# Building a nanobody against an FHA domain-containing protein

What is the target? It is an FHA domain-containing protein from the alga Apatococcus, possibly one domain of a longer chain. FHA domains are best known for recognizing phosphothreonine on partner proteins.

Target sequence: MVQCQEPKKTRVADSLVLEVLEGPCAGASLSKNSHWLPIGRTARSKFQIKDPSISEQHAELCWTGCNWELQDLDSTCGTYVNGARLTARVTFNLKDGDLIRFGADTVAKAEIVPIPTELVTVEQYLQAECCRLVQQLKGSAELHASQLRKKWSQERSQIVNS

Where does the binder sit? The binder is a nanobody, which grips with three loops, CDR1 to CDR3. Its site combines target strands (Ser15 to Glu19, Gly27 to Ser31, Glu111 and Val113) with loops around Pro24 to Ala26, Lys32 to Asn33 and Lys46 to Gln48. The surface offers acidic Glu19 and Glu111, small greasy residues, and a polar edge at Ser29 and Ser31.

Starting nanobody, numbered sequentially: QVQLVESGGGVVQTGDSLMLSCTVSGHTDGIRIMGWFRQTPRKQREFVAAIRGIGDKEIYGNSVKGRFTVSRDNAKNMVYLRMNSLKPEDTAVYFCAVNVGDFVHYYDAESYNYWGQGTQVTVSS

The two are predicted to dock like this:
């Protein structure tokens, strides 16, 4: 698994803000011009949230080239998006307006503002389109592979039992 | 490295409107939040309104919500406070402030890095 790292400046990221709605830091707004945003309780994280229920290395946000992904870093109290607990170390495609709960008490709203098209170079636009197409192809391939595995498993079961 | 200059203060009557302006200069590329606070002689500095650069989100203090409007002009590096339906309780020195960090608590004056000199607004009965 490739670790999320701050990409080189060949891509333009949509602006991301975390607006803290609930918890010890309610009323705070966090934003940073970076493609990699570790989230945690201590100052070692780029997005520090001072809440005792948040792990020191709780979660991270990564710009993939075309979207923001959120990943729980096997936190003690978990990370939830729109009420659903994230599986540790599995990326989640974050959308504008998503409500994220970090730990027991902190709820933040993700606000994602696209960079205006007129401020993006043709090269940056094409790189983002390639990123989207690659993600679509990966999703389609994974679905197809899953269907083939089910089909193969059923055929093997029938052969073995006969 | 950021300089703030307020203008537009003055003496007005209850029910009047007034618009304050703040010119922001210097190293402005890191500014995340532009806001307004006010101070009376007997009270601590009170949050009035702010605008977040990303998405132009407007934030208001409870005492001014519905009456005041914060806005900005990116091309001129200016932030405005339009104050409608003014009351004697709105009498104060109004300060423009900005946050340049990655974290801001909108209502907390300590979250703001640079401040203007202030402009007096006086609302007569």
């Amino acid at each position: 698994m490739v670790q999320c790292q701050e990409p080189k400046k060949t891509r333009v990221a949509d602006s991301l803000v975390l607006e803290v709605l609930e918890g010890p830091c309610a009323g705070a707004s966090l934003s940073k011009n970076s493609h990699w945003l570790p989230i945690g309780r201590t100052a070692r994280s780029k997005f520090q949230i001072k809440d005792p229920s948040i792990s020191e290395q709780h979660a991270e946000l990564c710009w993939t080239g075309c979207n923001w992904e959120l990943q729980d870093l096997d936190s003690t109290c978990g990370t939830y998006v729109n009420g659903a607990r994230l599986t540790a170390r599995v990326t989640f495609n974050l959308k504008d307006g998503d409500l994220i709960r970090f730990g027991a008490d902190t709820v933040a709203k993700a606000e994602i503002v696209p960079i205006p098209t007129e401020l993006v170079t043709v090269e940056q636009y094409l790189q983002a389109e390639c990123c989207r197409l690659v993600q679509q192809l990966k999703g389609s391939a994974e679905l197809h592979a899953s269907q083939l595995r089910k089909k193969w498993s059923q055929e093997r079961s029938q052969i073995v039992n006969s | 490295q950021v300089q703030l200059v307020e203008s537009g203060g003055g003496v007005v009557q209850t029910g009047d409107s007034l618009m304050l302006s703040c010119t922001v200069s210097g190293h402005t590329d890191g500014i995340r939040i532009m806001g307004w606070f006010r101070q009376t002689p007997r009270k601590q500095r009170e949050f009035v309104a702010a605008i977040r650069g990303i998405g132009d989100k407007e934030i208001y203090g409870n005492s001014v919500k519905g009456r005041f409007t914060v806005s900005r002009d990116n091309a001129k590096n200016m932030v405005y406070l339009r104050m409608n339906s003014l009351k004697p309780e709105d009498t104060a020195v109004y300060f423009c402030a900005v946050n340049v960090g990655d974290f801001v608590h909108y209502y907390d004056a300590e979250s703001y890095n640079y401040w203007g000199q202030g402009t007096q607004v006086t609302v007569s009965s």

How are changes judged? Structures and binding changes alike come from a structure prediction model's view of each variant, not from measurement. Each step mutates the best design so far; only a variant predicted to bind better replaces it.

## Does Arg52Val/His105Phe/Tyr106Trp improve binding to the target?

No, it is predicted to make binding much worse, so the starting design stays. In CDR2, Arg52 packs on target Val17 and forms salt bridges with Glu19 and Glu111. In CDR3, Tyr106 hydrogen-bonds to Glu19 and Ser29, while His105 only grazes Ala26 to Ala28. None of the replacements is placed confidently. Uncharged valine cannot form the salt bridges, which may contribute, but the three mutations are not separated.

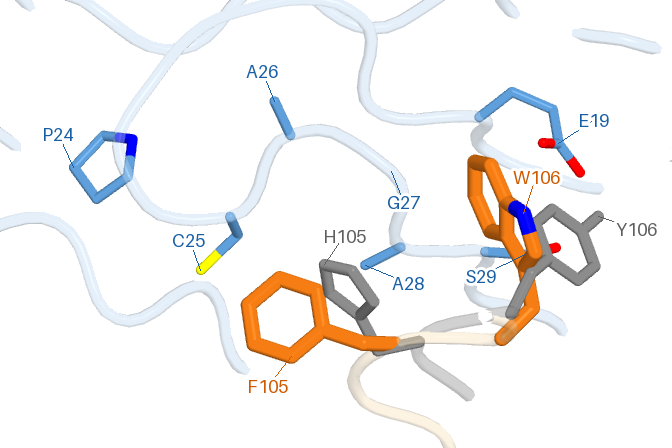
Tyr106Trp and His105Phe, laid onto the earlier design's pose, with the old side chains gray, the new ones orange, and target residues including Glu19, Ala28 and Ser29 blue. The close-ups each come from a single predicted structure, whose polar contacts are dashed; only those that persist from model to model count as bonds in the text.

## What is the expected affinity change for Asp102Ser/Tyr107Gly?

An increase, and this pair becomes the best design so far. Asp102, in CDR3, pairs backbone to backbone with target Ser31, packs on Lys32 and forms a salt bridge with it. Ser102 keeps the pairing and the packing but gives up the salt bridge. Residue 107 has no steady target contact before or after. The listed contacts do not explain the gain.

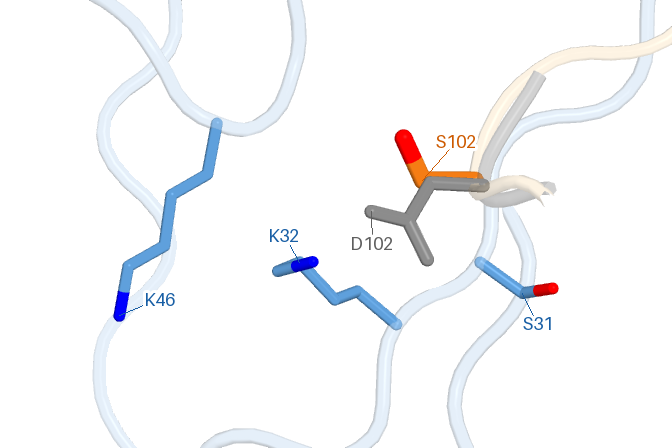
Asp102Ser beside target Ser31, Lys32 and Lys46.

## How does His105Ser rate: helps, hurts, or neutral?

It hurts, with a large predicted loss, and His105 stays. In the best design so far, this CDR3 side chain packs on target Ala28. Ser105 has no dependable placement. Serine is smaller, so it probably covers less of the surface; as the only mutation in this step, it accounts for the drop.

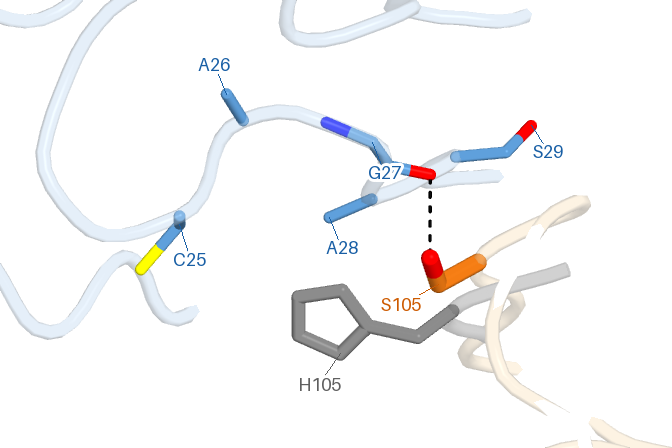
His105Ser beside target Cys25, Ala26, Gly27, Ala28 and Ser29.

## Is Gly55Asn/Val104Pro tolerated without loss of affinity?

No, much of the affinity is predicted to be lost, and neither mutation is kept. Gly55, in CDR2, makes only slight contact with target Val113. Val104, in CDR3, pairs backbone to backbone with Ser29. Both new residues are modelled without confidence. Proline cannot hydrogen-bond through its backbone as fully as other residues, so it may disturb that pairing, though Gly55Asn could also contribute.

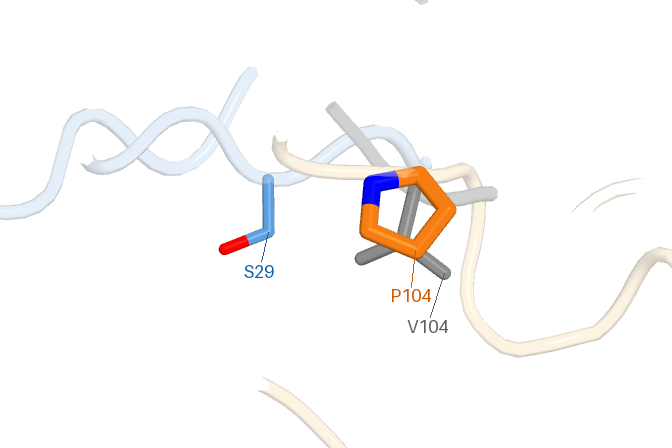
Val104Pro beside target Ser29, laid onto the earlier design's pose.

## Does His105Arg improve binding to the target?

Yes, the prediction is better binding, and Arg105 is carried forward. Where His105 packs on target Ala28 alone, the arginine side chain packs on Cys25 and Ala28 and hydrogen-bonds to the backbone of Pro24. Neighboring Phe103 also gains packing on Cys25. Arginine's longer, polar side chain probably lets it reach more of this loop.

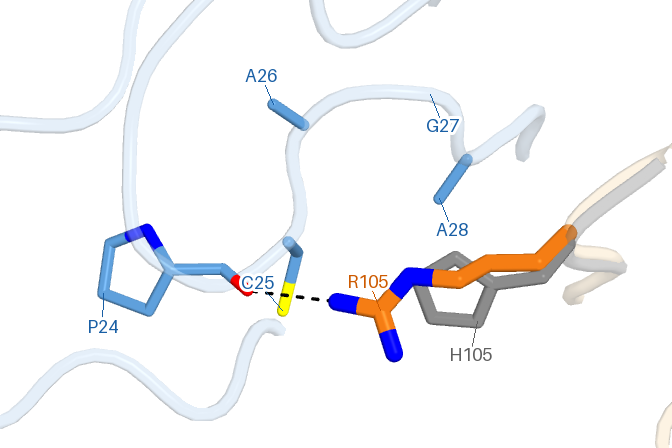
His105Arg beside target Pro24, Cys25, Ala26, Gly27 and Ala28.

## What is the expected affinity change for Arg32Met?

A large decrease, so Arg32 stays. This CDR1 residue packs on target Lys32. Met32 packs instead on Ser29, Leu30 and Ser31, and binder Lys57 gains a salt bridge with Glu19. On paper the contacts grow, so they do not explain the predicted loss.

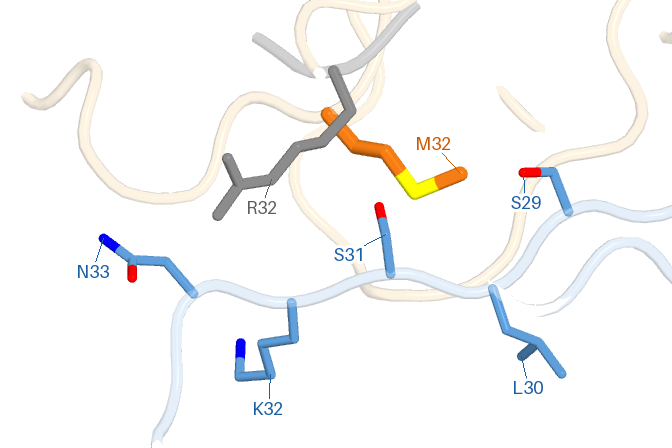
Arg32Met beside target Ser29, Leu30, Ser31, Lys32 and Asn33.

## How does Ser102Asp/Val104Tyr/Arg105Gln rate: helps, hurts, or neutral?

It hurts badly, by prediction, and the best design so far is unchanged. Ser102 pairs with the Ser31 backbone, packs on target Lys32, and hydrogen-bonds through its side chain to the Lys46 backbone. Val104 pairs with and packs on Ser29, and Arg105 holds Pro24, Cys25 and Ala28. All three replacements lack a trustworthy position. Glutamine is shorter than arginine and may not reach as far, but the trio hides each mutation's share.

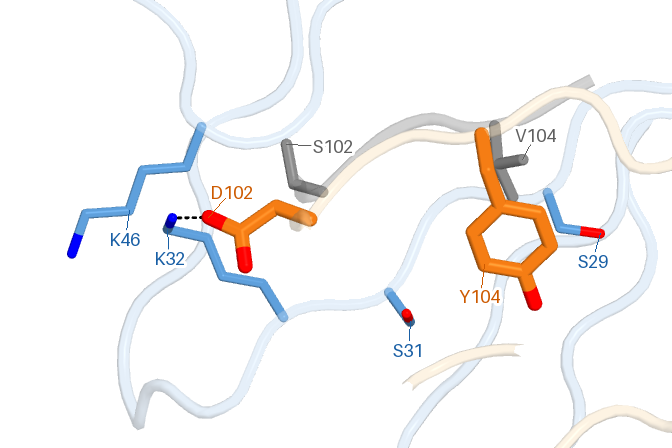
Ser102Asp and Val104Tyr beside target Ser29, Ser31, Lys32 and Lys46.

## Is Ser102Asp/Phe103Ile/Val104Phe tolerated without loss of affinity?

No, a large loss is predicted, and all three mutations are dropped. Asp102 gains a salt bridge with target Lys32 but loses its bonds to Ser31 and Lys46. Phe103 packs on Cys25, Ala28 and Leu30; Ile103 keeps only Leu30. Phe104 retains the backbone pairing with Ser29 but not the packing. Isoleucine is smaller than phenylalanine, which may explain the thinner coverage, though the loss belongs to the group.

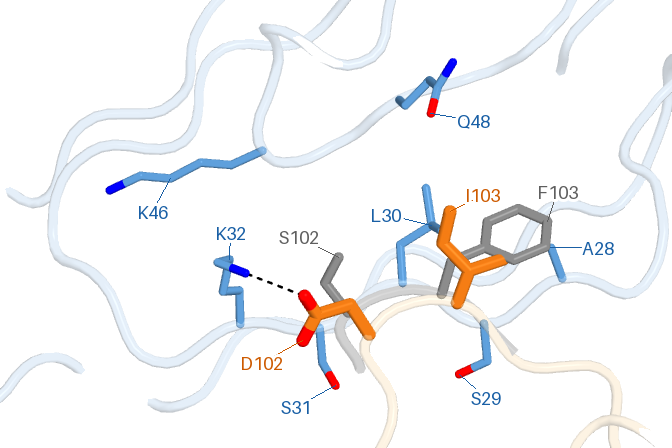
Ser102Asp and Phe103Ile beside target residues including Ala28, Leu30, Ser31, Lys32 and Lys46.

## Does Gly101Ser/Tyr106Glu improve binding to the target?

No, binding is predicted to become much worse, and the best design so far stands. Gly101 touches target Ser31 only lightly, whereas Tyr106 hydrogen-bonds to and packs on Glu19 and Ser29. Neither new CDR3 residue settles into a confident position. Glu106 would bring negative charge toward Glu19, so repulsion is a likely factor, if not necessarily the only one.

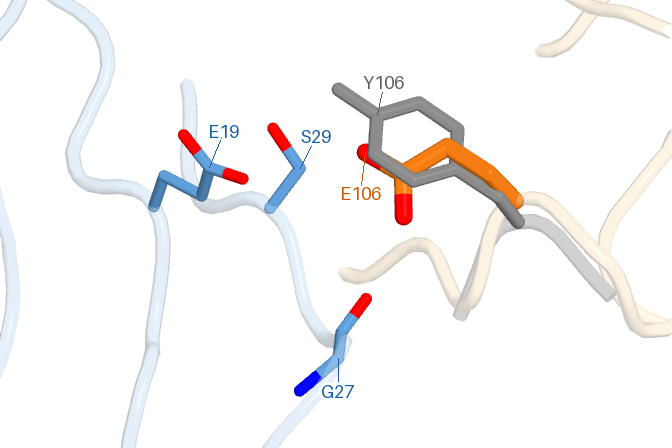
Tyr106Glu beside target Glu19, Gly27 and Ser29.

## What is the expected affinity change for Arg32Gln/Gly53Leu/Val104Tyr?

A large increase, making this the best design so far. Gln32 trades packing on target Lys32 for packing and a hydrogen bond at Ser31. Tyr104 keeps Val104's pairing and packing at Ser29 and adds a hydrogen bond to Ser31. Leu53, in CDR2, has no steady contact, like the glycine before it. Elsewhere, Lys57 gains a salt bridge with Glu19 and Arg105 packs on Gly27, while Arg105 loses its bond to Pro24 and Tyr106 its packing on Ser29. Polar groups meeting polar Ser31 may help, but the credit is shared.

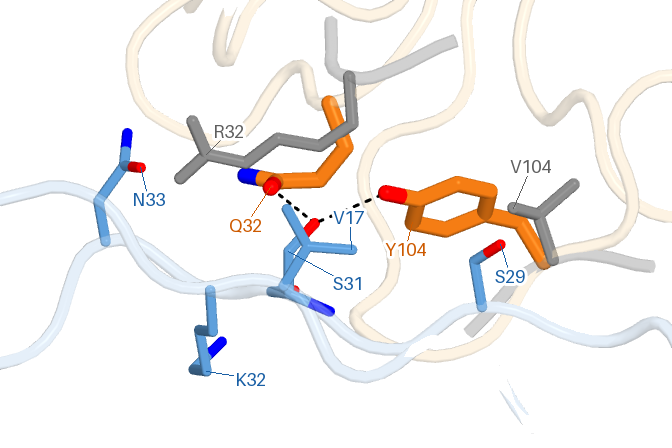
Val104Tyr and Arg32Gln beside target Val17, Ser29, Ser31, Lys32 and Asn33.

## How does Lys57Tyr/Phe103Gln/Arg105Tyr rate: helps, hurts, or neutral?

It hurts, with a large predicted loss, and nothing is carried forward. Lys57, in CDR2, forms a salt bridge with target Glu19. Phe103 packs on Cys25, Ala28 and Leu30, and Arg105 now hydrogen-bonds to the Ala26 backbone and packs on Gly27 and Ala28. None of the new side chains has a reliable pose. Tyrosine lacks lysine's charge for Glu19, one plausible cause among three mutations.

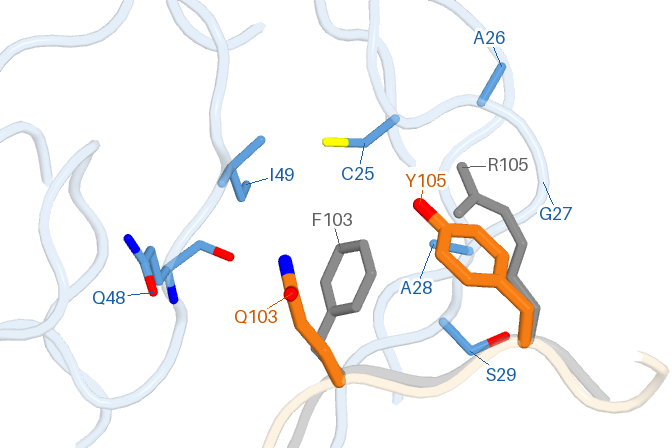
Arg105Tyr and Phe103Gln, laid onto the earlier design's pose, beside target residues including Cys25, Ala26, Gly27 and Ala28.

## Is Arg52Asp tolerated without loss of affinity?

No, the predicted loss is large, and Arg52 stays. It packs on target Val17 and forms salt bridges with Glu19 and Glu111; Asp52 is not confidently placed. The mutation turns a positive charge negative in front of two acids, so repulsion probably replaces attraction. Here a single mutation carries the whole effect.

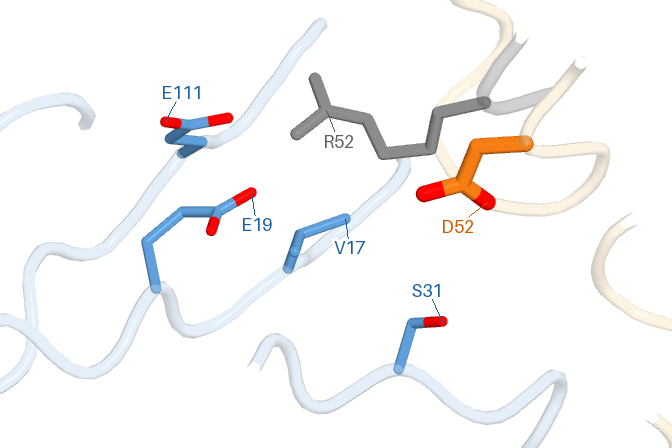
Arg52Asp beside target Val17, Glu19, Ser31 and Glu111.

## Does Ile54Phe/Phe103Trp improve binding to the target?

No, much worse binding is predicted, and both original residues remain. Ile54, in CDR2, packs on target Ser15, Val17 and Val113, while Phe103 covers Cys25, Ala28 and Leu30. The model is unsure where either replacement goes. Both are bulkier and may fit poorly, but the step cannot say which matters more.

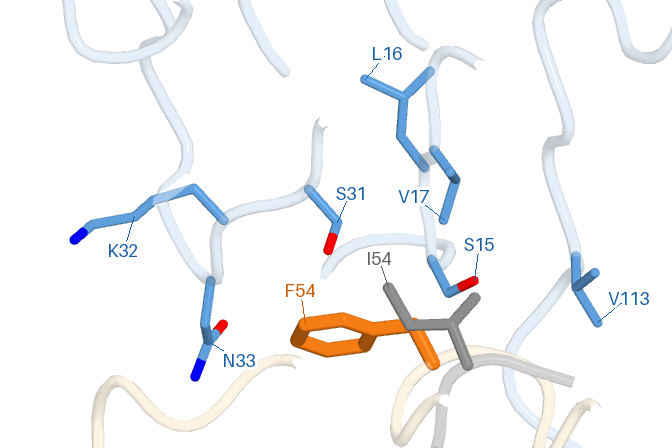
Ile54Phe beside target residues including Ser15, Val17 and Val113.

## What is the expected affinity change for Tyr104His/Tyr106Arg?

A large decrease, leaving the best design so far in place. His104 keeps the pairing and packing at target Ser29 but loses the bond to Ser31. Arg106 exchanges hydrogen bonds to Glu19 and Ser29 for a salt bridge with Glu19, while Lys57 loses its own. The two positive side chains may compete for one acid, though His104 could also be responsible.

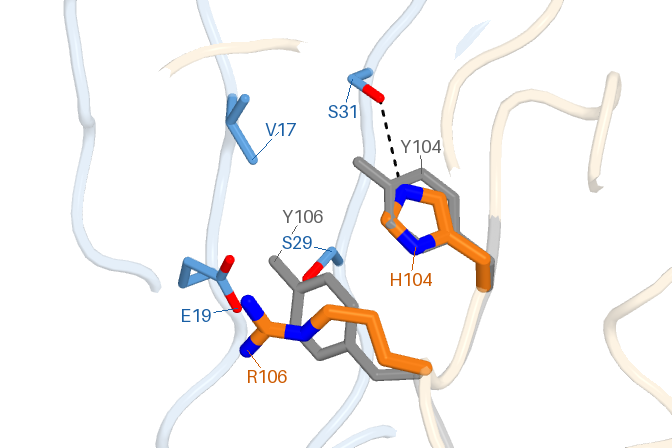
Tyr104His and Tyr106Arg beside target Val17, Glu19, Ser29 and Ser31.

## How does Gln32Asn/Ser102Asp/Arg105Gln rate: helps, hurts, or neutral?

It hurts, with a large predicted loss, and the trio is rejected. Asn32 keeps its hydrogen bond to target Ser31 but not the packing. Asp102 gains a salt bridge with Lys32 yet loses its bond to Lys46 and packing on Phe47. Gln105 keeps only Ala28. Lys57 also loses Glu19, and Tyr104 loses Ser31. Asparagine and glutamine are shorter than the residues they replace, which may weaken their reach.

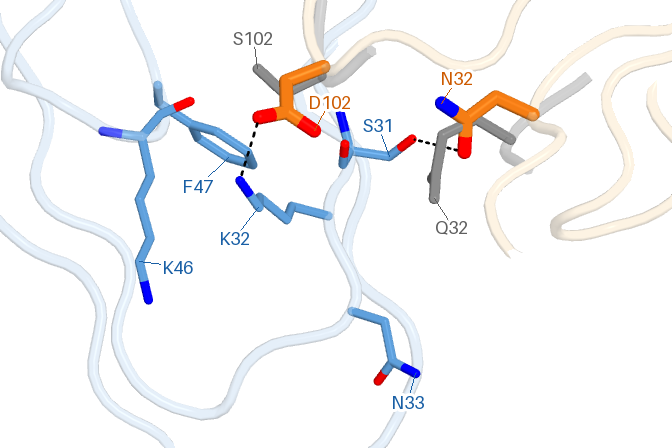
Gln32Asn and Ser102Asp beside target Ser31, Lys32, Asn33, Lys46 and Phe47.

## Which design is best overall?

It is the one carrying Arg32Gln, Gly53Leu, Asp102Ser, Val104Tyr, His105Arg and Tyr107Gly, predicted to bind far better than the start.

Final nanobody: QVQLVESGGGVVQTGDSLMLSCTVSGHTDGIQIMGWFRQTPRKQREFVAAIRLIGDKEIYGNSVKGRFTVSRDNAKNMVYLRMNSLKPEDTAVYFCAVNVGSFYRYGDAESYNYWGQGTQVTVSS

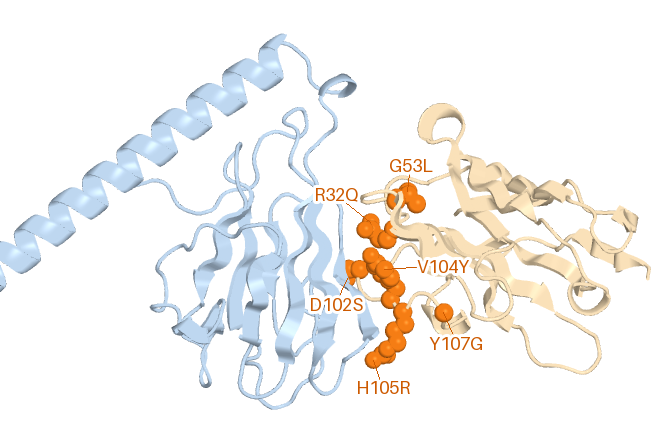
The whole final complex, with the target pale blue, the binder pale orange, and the side chains that differ from the start as orange spheres.

## What does this target want from a binder?

The predictions favor positive charge in CDR2 facing Glu19 and Glu111. Arg52 has the clearest support, since aspartate alone is costly there; Lys57 is tested only in a group. Ile54 suits the greasy patch at Val17 and Val113, and Phe103 the one at Cys25, Ala28 and Leu30, although their replacements were always tested in company.

At position 105, single mutations favor arginine over histidine and disfavor serine. Tyr106 looks worth keeping beside Glu19 and Ser29, again from grouped evidence.

Along the Ser29 to Ser31 edge, the predictions favor Gln32, Ser102 and Tyr104, but each arrived with other mutations, and Tyr104 also appears in a losing trio. Met32 alone is disfavored.

What is best avoided? Acidic side chains facing Glu19 or Glu111, proline at 104, and aspartate at 102 merely to gain a salt bridge with Lys32: the last two cautions rest on combined mutations.